A cysteine on one of the target's strands sat at the center of this binding site, with a second cysteine, a tyrosine and a pair of methionines around it. The target was a CHRD domain-containing protein from Hortaea werneckii, possibly a single domain of it, and the binder was a nanobody. Every structure and binding effect described here was computed, and however believable they look, none was measured.

The target sequence: MQGAKGFYEYGINSKEDYICWNIVLENFRGDYQSPADTATHIHEAPKGKSGPPRLAFPNPVPVGDGKKRISIGCMMGPFETGVISNGQDTAAGFKVKQIEDNPSAFFTDVHSSLAVPGAVRGQLS

The starting nanobody, numbered sequentially along the chain: QVQLQESGGGLVQAGGSLRLSCAASGSISNIAIMDWDRQAPGKQRELVATIFLTGRTYYADSVKGRFTISRDNAKNTVYLQMNSLKPEDTAVYYCNAYVPVRGKPAPSYWGQGTQVTVSS

Here is the predicted structure of the unmutated complex.
Amino acid sequence: MQGAKGFYEYGINSKEDYICWNIVLENFRGDYQSPADTATHIHEAPKGKSGPPRLAFPNPVPVGDGKKRISIGCMMGPFETGVISNGQDTAAGFKVKQIEDNPSAFFTDVHSSLAVPGAVRGQLS
Amino acid sequence: QVQLQESGGGLVQAGGSLRLSCAASGSISNIAIMDWDRQAPGKQRELVATIFLTGRTYYADSVKGRFTISRDNAKNTVYLQMNSLKPEDTAVYYCNAYVPVRGKPAPSYWGQGTQVTVSS
């Protein structure tokens, strides 16, 4: 999505299998739209490729004067995304240690009605 | 249950400094992220700064370079060092904590707030 920008910061505890996030969006347009439980995800894919969602976060909500949207929180596994592939939720068996071990295999995105593959995208490394 | 107690607010002249504290008590072994929010009269609450258990931080653009969030894990206390204060920093400042829970986004816990007033 042209003009939209995202900031993504995560804290991972692989021993307890939890992740905390701070997601800030600017200039997001359209409605959140995704077959998953939410439209704000970490996907498993190499840079430039598509792949399954492994985490679904609460969608960022407007704050302050409404120019920014923010989602902050923490979540402990087992995880679910609401997307079913081959009879299983795409988060089935996923552990946050997998991000810790290979962060470049994952990216954050936020899906909108105007840019279905992802309105704002950032590889974790 | 997590209880949060803010302190350190007060009246200060523009250009001055204050240090806010937020002490956590109760079931605090699982607090993974803490932040400071503020709410000025007639405005929506806004995020000021965030600190993760790992020490990573985030700052709102309006305070970046002037405010510093830090954490003393031994005392279960988070601080907000506020320098070069401006009248637009006047607000009630709230401390907030997130505790991970299984399979869903964590509930957050809030303090009662502490007033910061910056006079010109």

That central cysteine was the target's C74. In the starting model, the nanobody's CDR3 ran alongside it, making backbone hydrogen bonds to C74 and M76. CDR1 touched the target's Y18, C20 and C74, CDR2 covered the strands around E9 and W21, and the framework reached I70 and I72. Each trial was made from the best design so far, called the parent, and compared with it.

Trial 1 made the replacement A106I in CDR3, and it ranked worse. The binder's A106 had rested against the target's C74 while hydrogen bonding to its backbone. The variant had no reliable pose, so its contacts could not be read, but a branched side chain may have been too bulky where two backbones came so close. The alanine stayed.

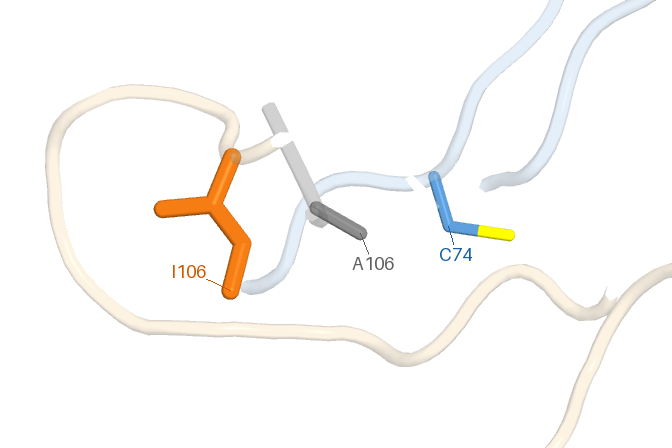
A106I beside the target's C74, with the variant laid onto the parent's pose; in the close-ups the old side chain is gray, the new one orange and the target's residues blue. Only one of the repeated predictions is pictured each time, with dashes for its possible hydrogen bonds; the discussion ignores those that don't recur across predictions.

In trial 2, I33M in CDR1 was predicted to strengthen binding greatly. The isoleucine had touched the target's C20 and C74, and methionine kept both while reaching I72 and G73. Its longer, unbranched side chain probably settled more easily across this nonpolar surface. The binder's Y98 also gained contact with C74, and its P105 with W21. This design became the parent.

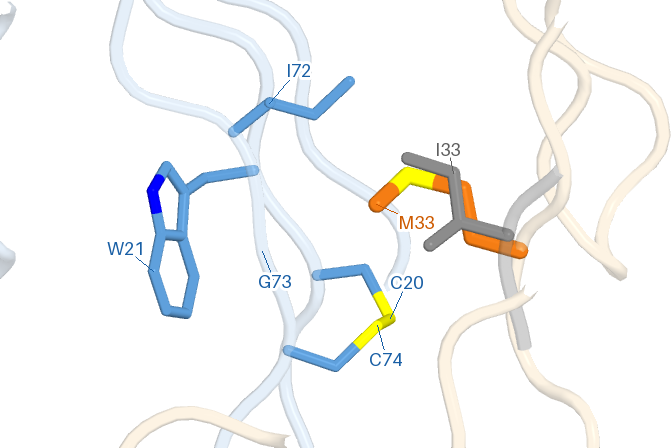
I33M with the target's C20, W21, I72, G73 and C74.

Trial 3 tried A32F next door, which was far inferior by the score. The alanine had sat against the target's Y18. Two aromatic rings can stack well, but this variant could not be placed on the target with confidence, perhaps because there was no room for the added ring. It was set aside.

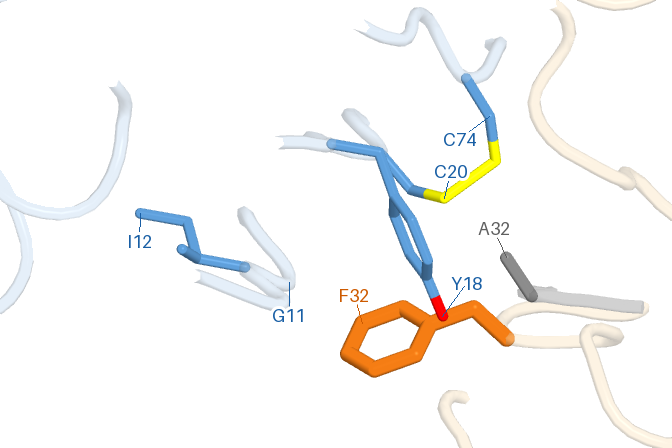
A32F with the target's G11, I12, Y18, C20 and C74.

Trial 4 paired V101A with A106G in CDR3, and the pair was computed to be favorable. Both positions kept their backbone hydrogen bonds, 101 to the target's M76 and 106 to C74. Glycine gave up the alanine's packing against C74, while the binder's P100 picked up M75. Smaller side chains may have let the loop lie closer, though this trial could not divide the credit. Both replacements were carried forward.

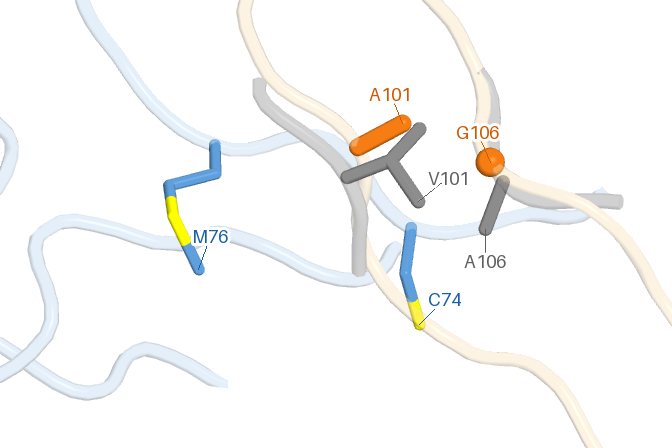
V101A and A106G with the target's C74 and M76.

L53R, Y98R, A101Y and R102S came together in trial 5, which ranked worse. Position 53 in CDR2 still only grazed the target's Y18, and 101 kept its backbone bond to M76. S102 traded contact with M76 for a hydrogen bond to the G77 backbone. R98 held on to I72 but lost G73, as did the binder's M33. A charge over that nonpolar patch was one plausible cost among several, and the parent stood.

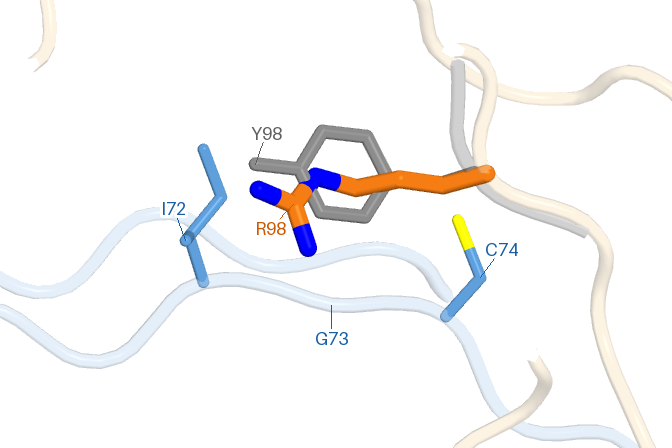
Y98R with the target's I72, G73 and C74.

Trial 6, Y58V in CDR2, was predicted to strengthen binding. The tyrosine had lain against the target's F7, N22 and V24, whereas valine touched E9 and N22. The binder's T50 also gained a hydrogen bond to N22. Removing the ring may have let CDR2 sit more snugly, which would have outweighed the lost nonpolar contacts. The valine joined the parent.

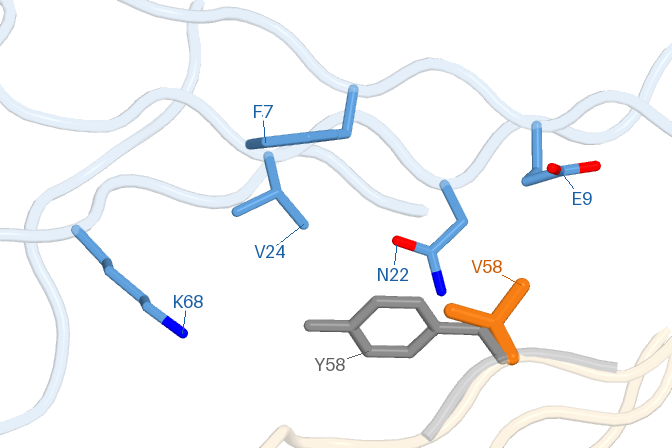
Y58V with the target's F7, E9, N22, V24 and K68.

Y98I, in trial 7, ranked about level with the parent. Contact from this CDR3 position slid from the target's I72 and G73 to G73 and C74, and the binder's A32 also reached C74. One hydrophobic side chain apparently served as well as the other, so the parent kept its tyrosine.

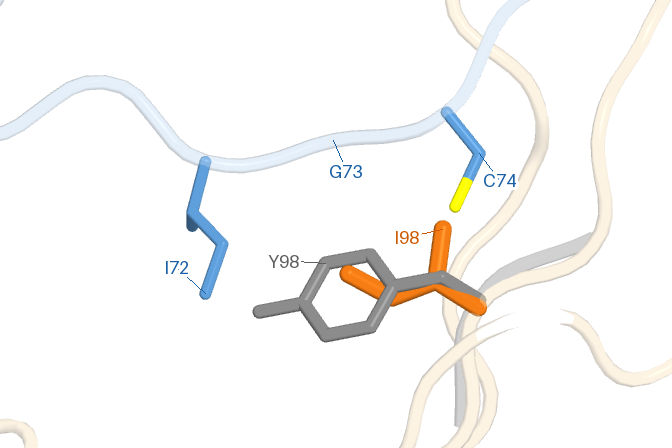
Y98I with the target's I72, G73 and C74.

Trial 8 combined R56Q, V58N, P100W and R102Y and was computed to be highly unfavorable. No dependable pose emerged. In the parent, R56 had formed a salt bridge with the target's E9, V58 had touched E9 and N22, and P100 had nestled among Y18, C74, M75 and M76. R102 had only skimmed M76 through P78. Losing the charge pair or forcing tryptophan into the proline's place could each have hurt, and none of the replacements was kept.

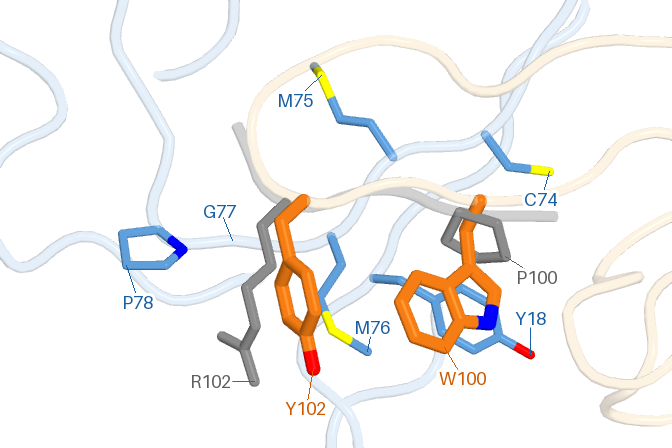
P100W and R102Y with the target's Y18, C74, M75, M76, G77 and P78.

Trial 9 brought in M33S, Y98V, R102Q and G106Y, and it ranked far worse. This variant also lacked a trustworthy pose. Serine was probably too short and polar to cover C20 and I72 through C74 as methionine had. Valine offered less surface to I72 and G73, and tyrosine added bulk at the backbone bond to C74. The causes could not be separated, and the parent was unchanged.

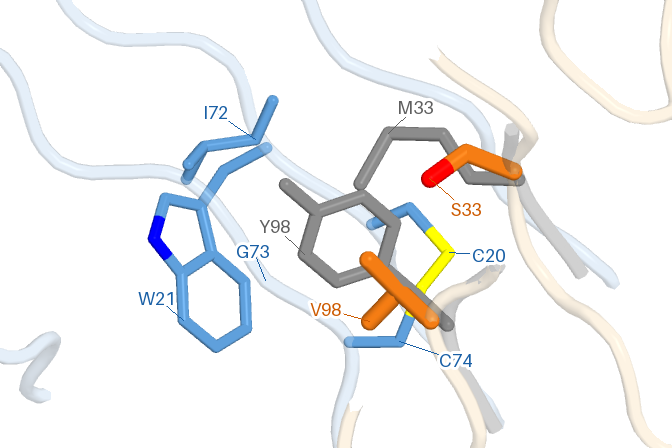
M33S and Y98V with the target's C20, W21, I72, G73 and C74, the variant laid onto the parent's pose.

In trial 10, F52L, R102I, P105A and G106N together were predicted to weaken binding severely. The binder's F52, in CDR2, had spread over the target's E9, Y10, G11, C20 and W21, but leucine reached only Y10. N106 lost the backbone bond to C74 and found no stable partner. I102 rested on G77 and P78, and A105 kept the proline's contacts with W21 and P58. The binder's P100 also let go of M75, and framework Q44 lost a hydrogen bond to the G64 backbone. Positions 52 and 106 looked the likeliest causes, and the whole set was dropped.

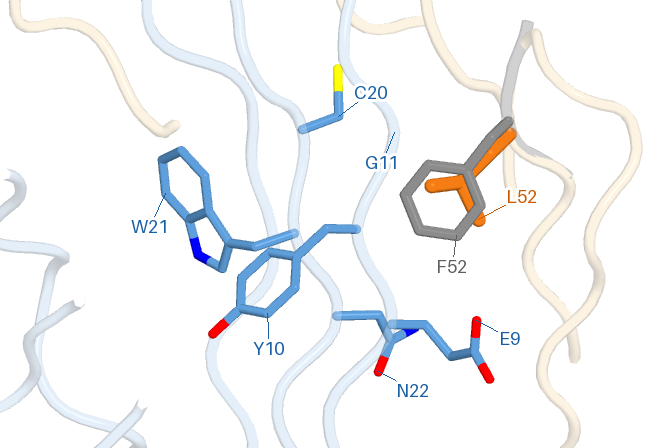
F52L with the target's E9, Y10, G11, C20, W21 and N22.

Trial 11 tested P100G alone, and the result was far inferior by the score. The proline's packing against the target's Y18, C74, M75 and M76 gave way to a backbone hydrogen bond with Y18. Losses spread across the interface: the binder's L47 left I70, F52 left W21 and V58 left N22. Proline probably both filled a hollow and stiffened CDR3, neither of which glycine can do. It was retained.

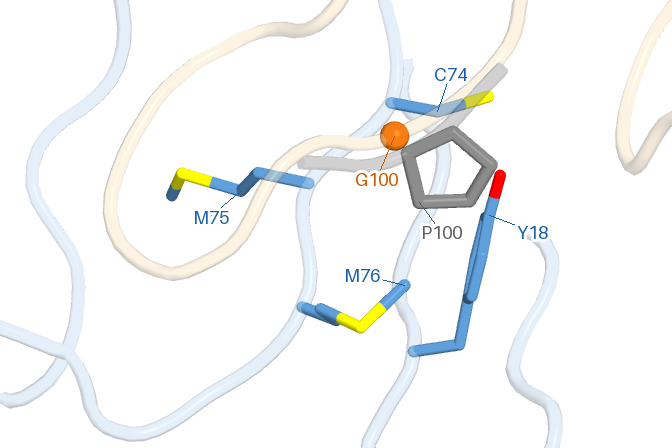
P100G with the target's Y18, C74, M75 and M76.

With R102S in trial 12, predicted binding was essentially unchanged. The arginine had only brushed the target's M76, G77 and P78. Serine hydrogen bonded to the G77 backbone, and the binder's G103 gained a backbone bond to P78. New hydrogen bonds at an exposed edge often just replace bonds to water, which may be why these earned nothing. The arginine remained.

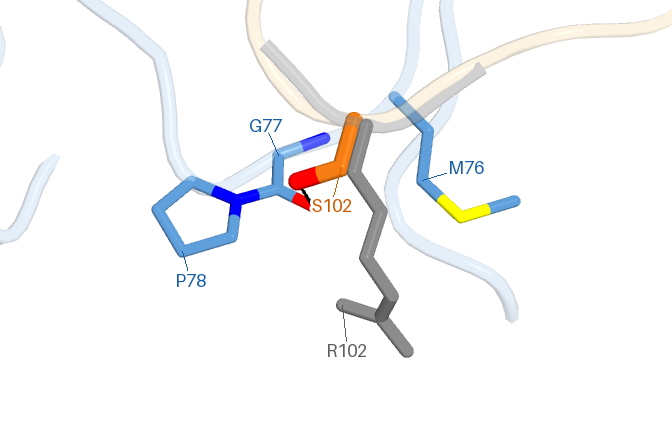
R102S with the target's M76, G77 and P78.

Trial 13 was G106A, a return to the starting residue, and it ranked worse. The backbone bond to the target's C74 faded to a glancing contact, and the binder's P100 lost M75, although Y98 gained C74. This isolated half of trial 4 and suggested that even a methyl group hindered the loop's close approach. Glycine stayed.

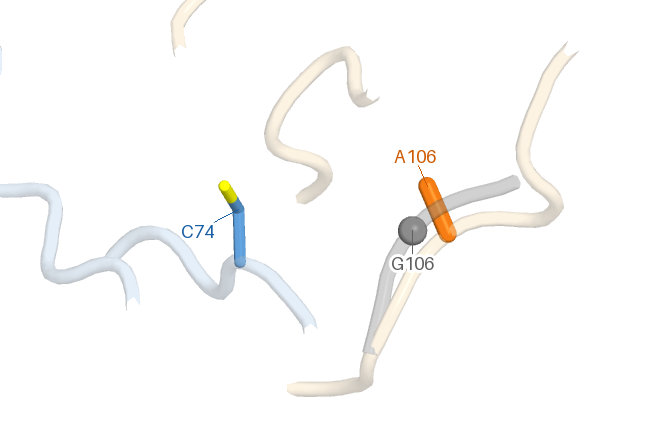
G106A beside the target's C74.

Trial 14 joined A32G, L53S, Y98I and K104R, and the combination was superior by the score. G32 eased off the target's Y18, lightly touching it along with C20 and C74. S53 hydrogen bonded to Y18, which leucine had hardly reached. I98 covered I72, G73 and C74, while R104, like the lysine before it, only grazed C74 and M75. The binder's T54 gained G11, and L47 lost I72. Since Y98I alone had made no difference, the small residues near Y18 were an appealing explanation, but neither was tested singly. All of these replacements entered the parent.

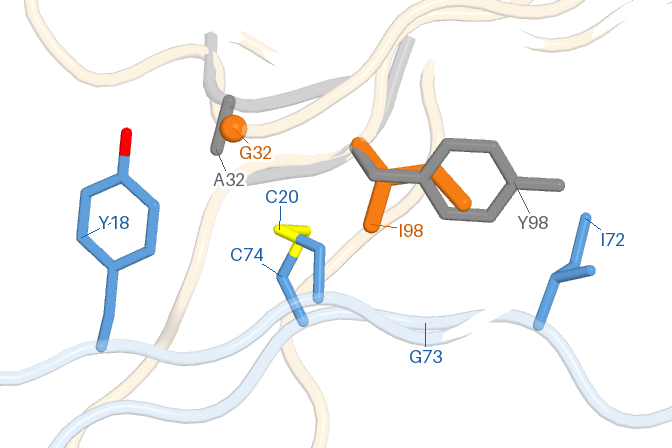
Y98I and A32G with the target's Y18, C20, I72, G73 and C74.

G32L, in trial 15, was computed to be strongly unfavorable. Leucine pressed against the target's Y18, C20 and C74, where glycine had made only light contact. The binder's L47 regained I72 and R102 bonded to the G77 backbone, but Q44 lost its bond to G64 and T54 left G11. Taken with A32F, this suggested that a large side chain here wedged the binder out of its preferred position. The glycine was kept.

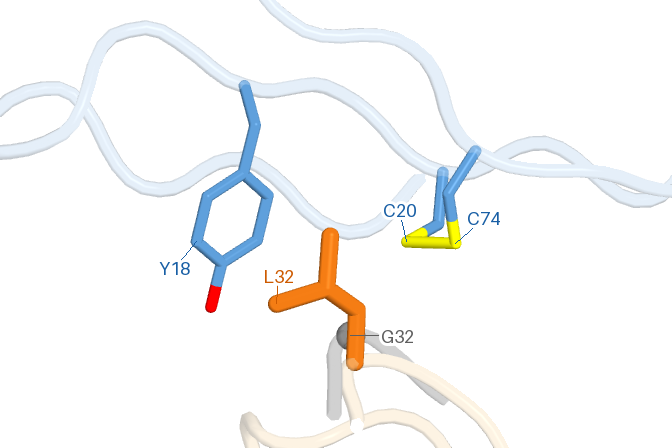
G32L with the target's Y18, C20 and C74.

Trial 16 made A101P, which ranked far worse. The backbone bond to the target's M76 survived and the binder's L47 regained I72, so the contacts did not explain the drop. A second proline directly after P100 may have strained the loop. The parent kept its alanine.

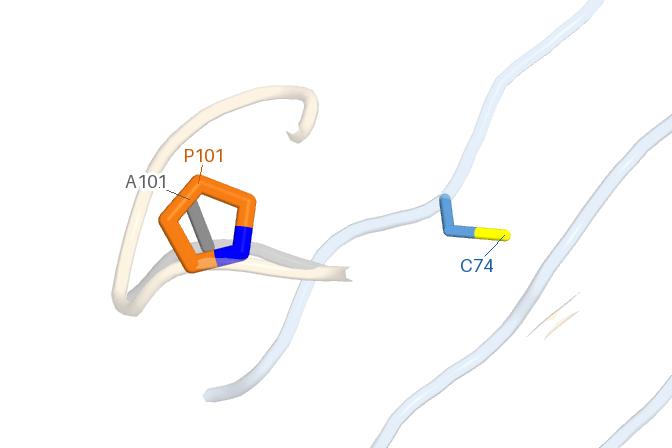
A101P with the target's C74.

In trial 17, F52Y was predicted to weaken binding. Tyrosine kept the target's Y10, G11 and C20 but lost E9 and W21. The binder's R56 gained a hydrogen bond to the Y10 backbone, while M33 lost G73, T54 lost G11 and T50 lost its bond to N22. The added hydroxyl probably shifted a closely fitted ring and its neighbors, and the phenylalanine stayed.

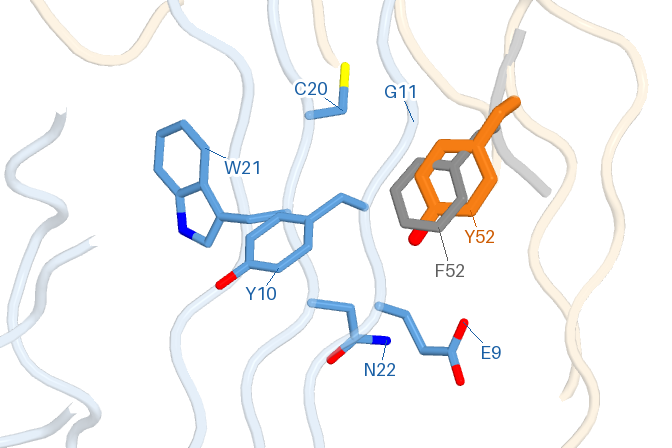
F52Y with the target's E9, Y10, G11, C20, W21 and N22.

The best design overall was the one from trial 14, carrying A32G, I33M, L53S, Y58V, Y98I, V101A, K104R and A106G. It ranked far better than the start, and its interface was predicted with confidence.

Its sequence: QVQLQESGGGLVQAGGSLRLSCAASGSISNIGMMDWDRQAPGKQRELVATIFSTGRTVYADSVKGRFTISRDNAKNTVYLQMNSLKPEDTAVYYCNAIVPARGRPGPSYWGQGTQVTVSS

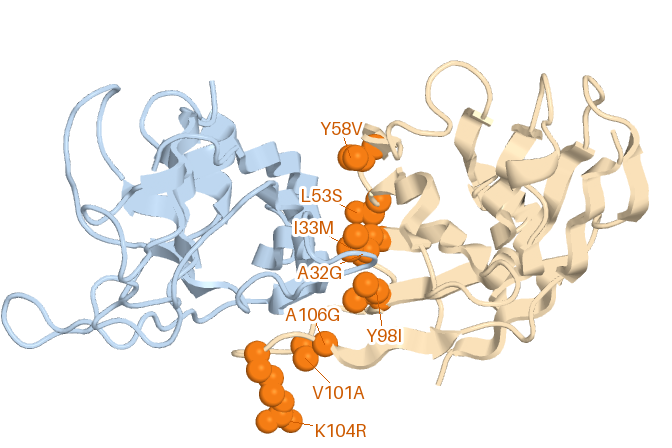
The final complex, with the target pale blue, the binder pale orange and the side chains that differ from the start shown as orange spheres.

For this target, the predictions favored a close nonpolar fit around C20 and C74, with CDR3 bonded backbone to backbone at C74 and M76. The binder positions carrying the interface were a flexible methionine at 33, a phenylalanine at 52 over E9 through G11 and W21, and a proline at 100 between Y18 and M76. They did best alongside small residues: glycine at 106, glycine or alanine at 32, and valine in place of tyrosine at 58. Position 98 accepted tyrosine or isoleucine, and 102 accepted arginine or serine. The best design also had hydrogen bonds from T50 to N22 and S53 to Y18, and salt bridges from R56 to E9 and D61 to K68, though none was tested in isolation. The models argued against bulk at 32 or 106, glycine at 100, proline at 101 and an added hydroxyl at 52.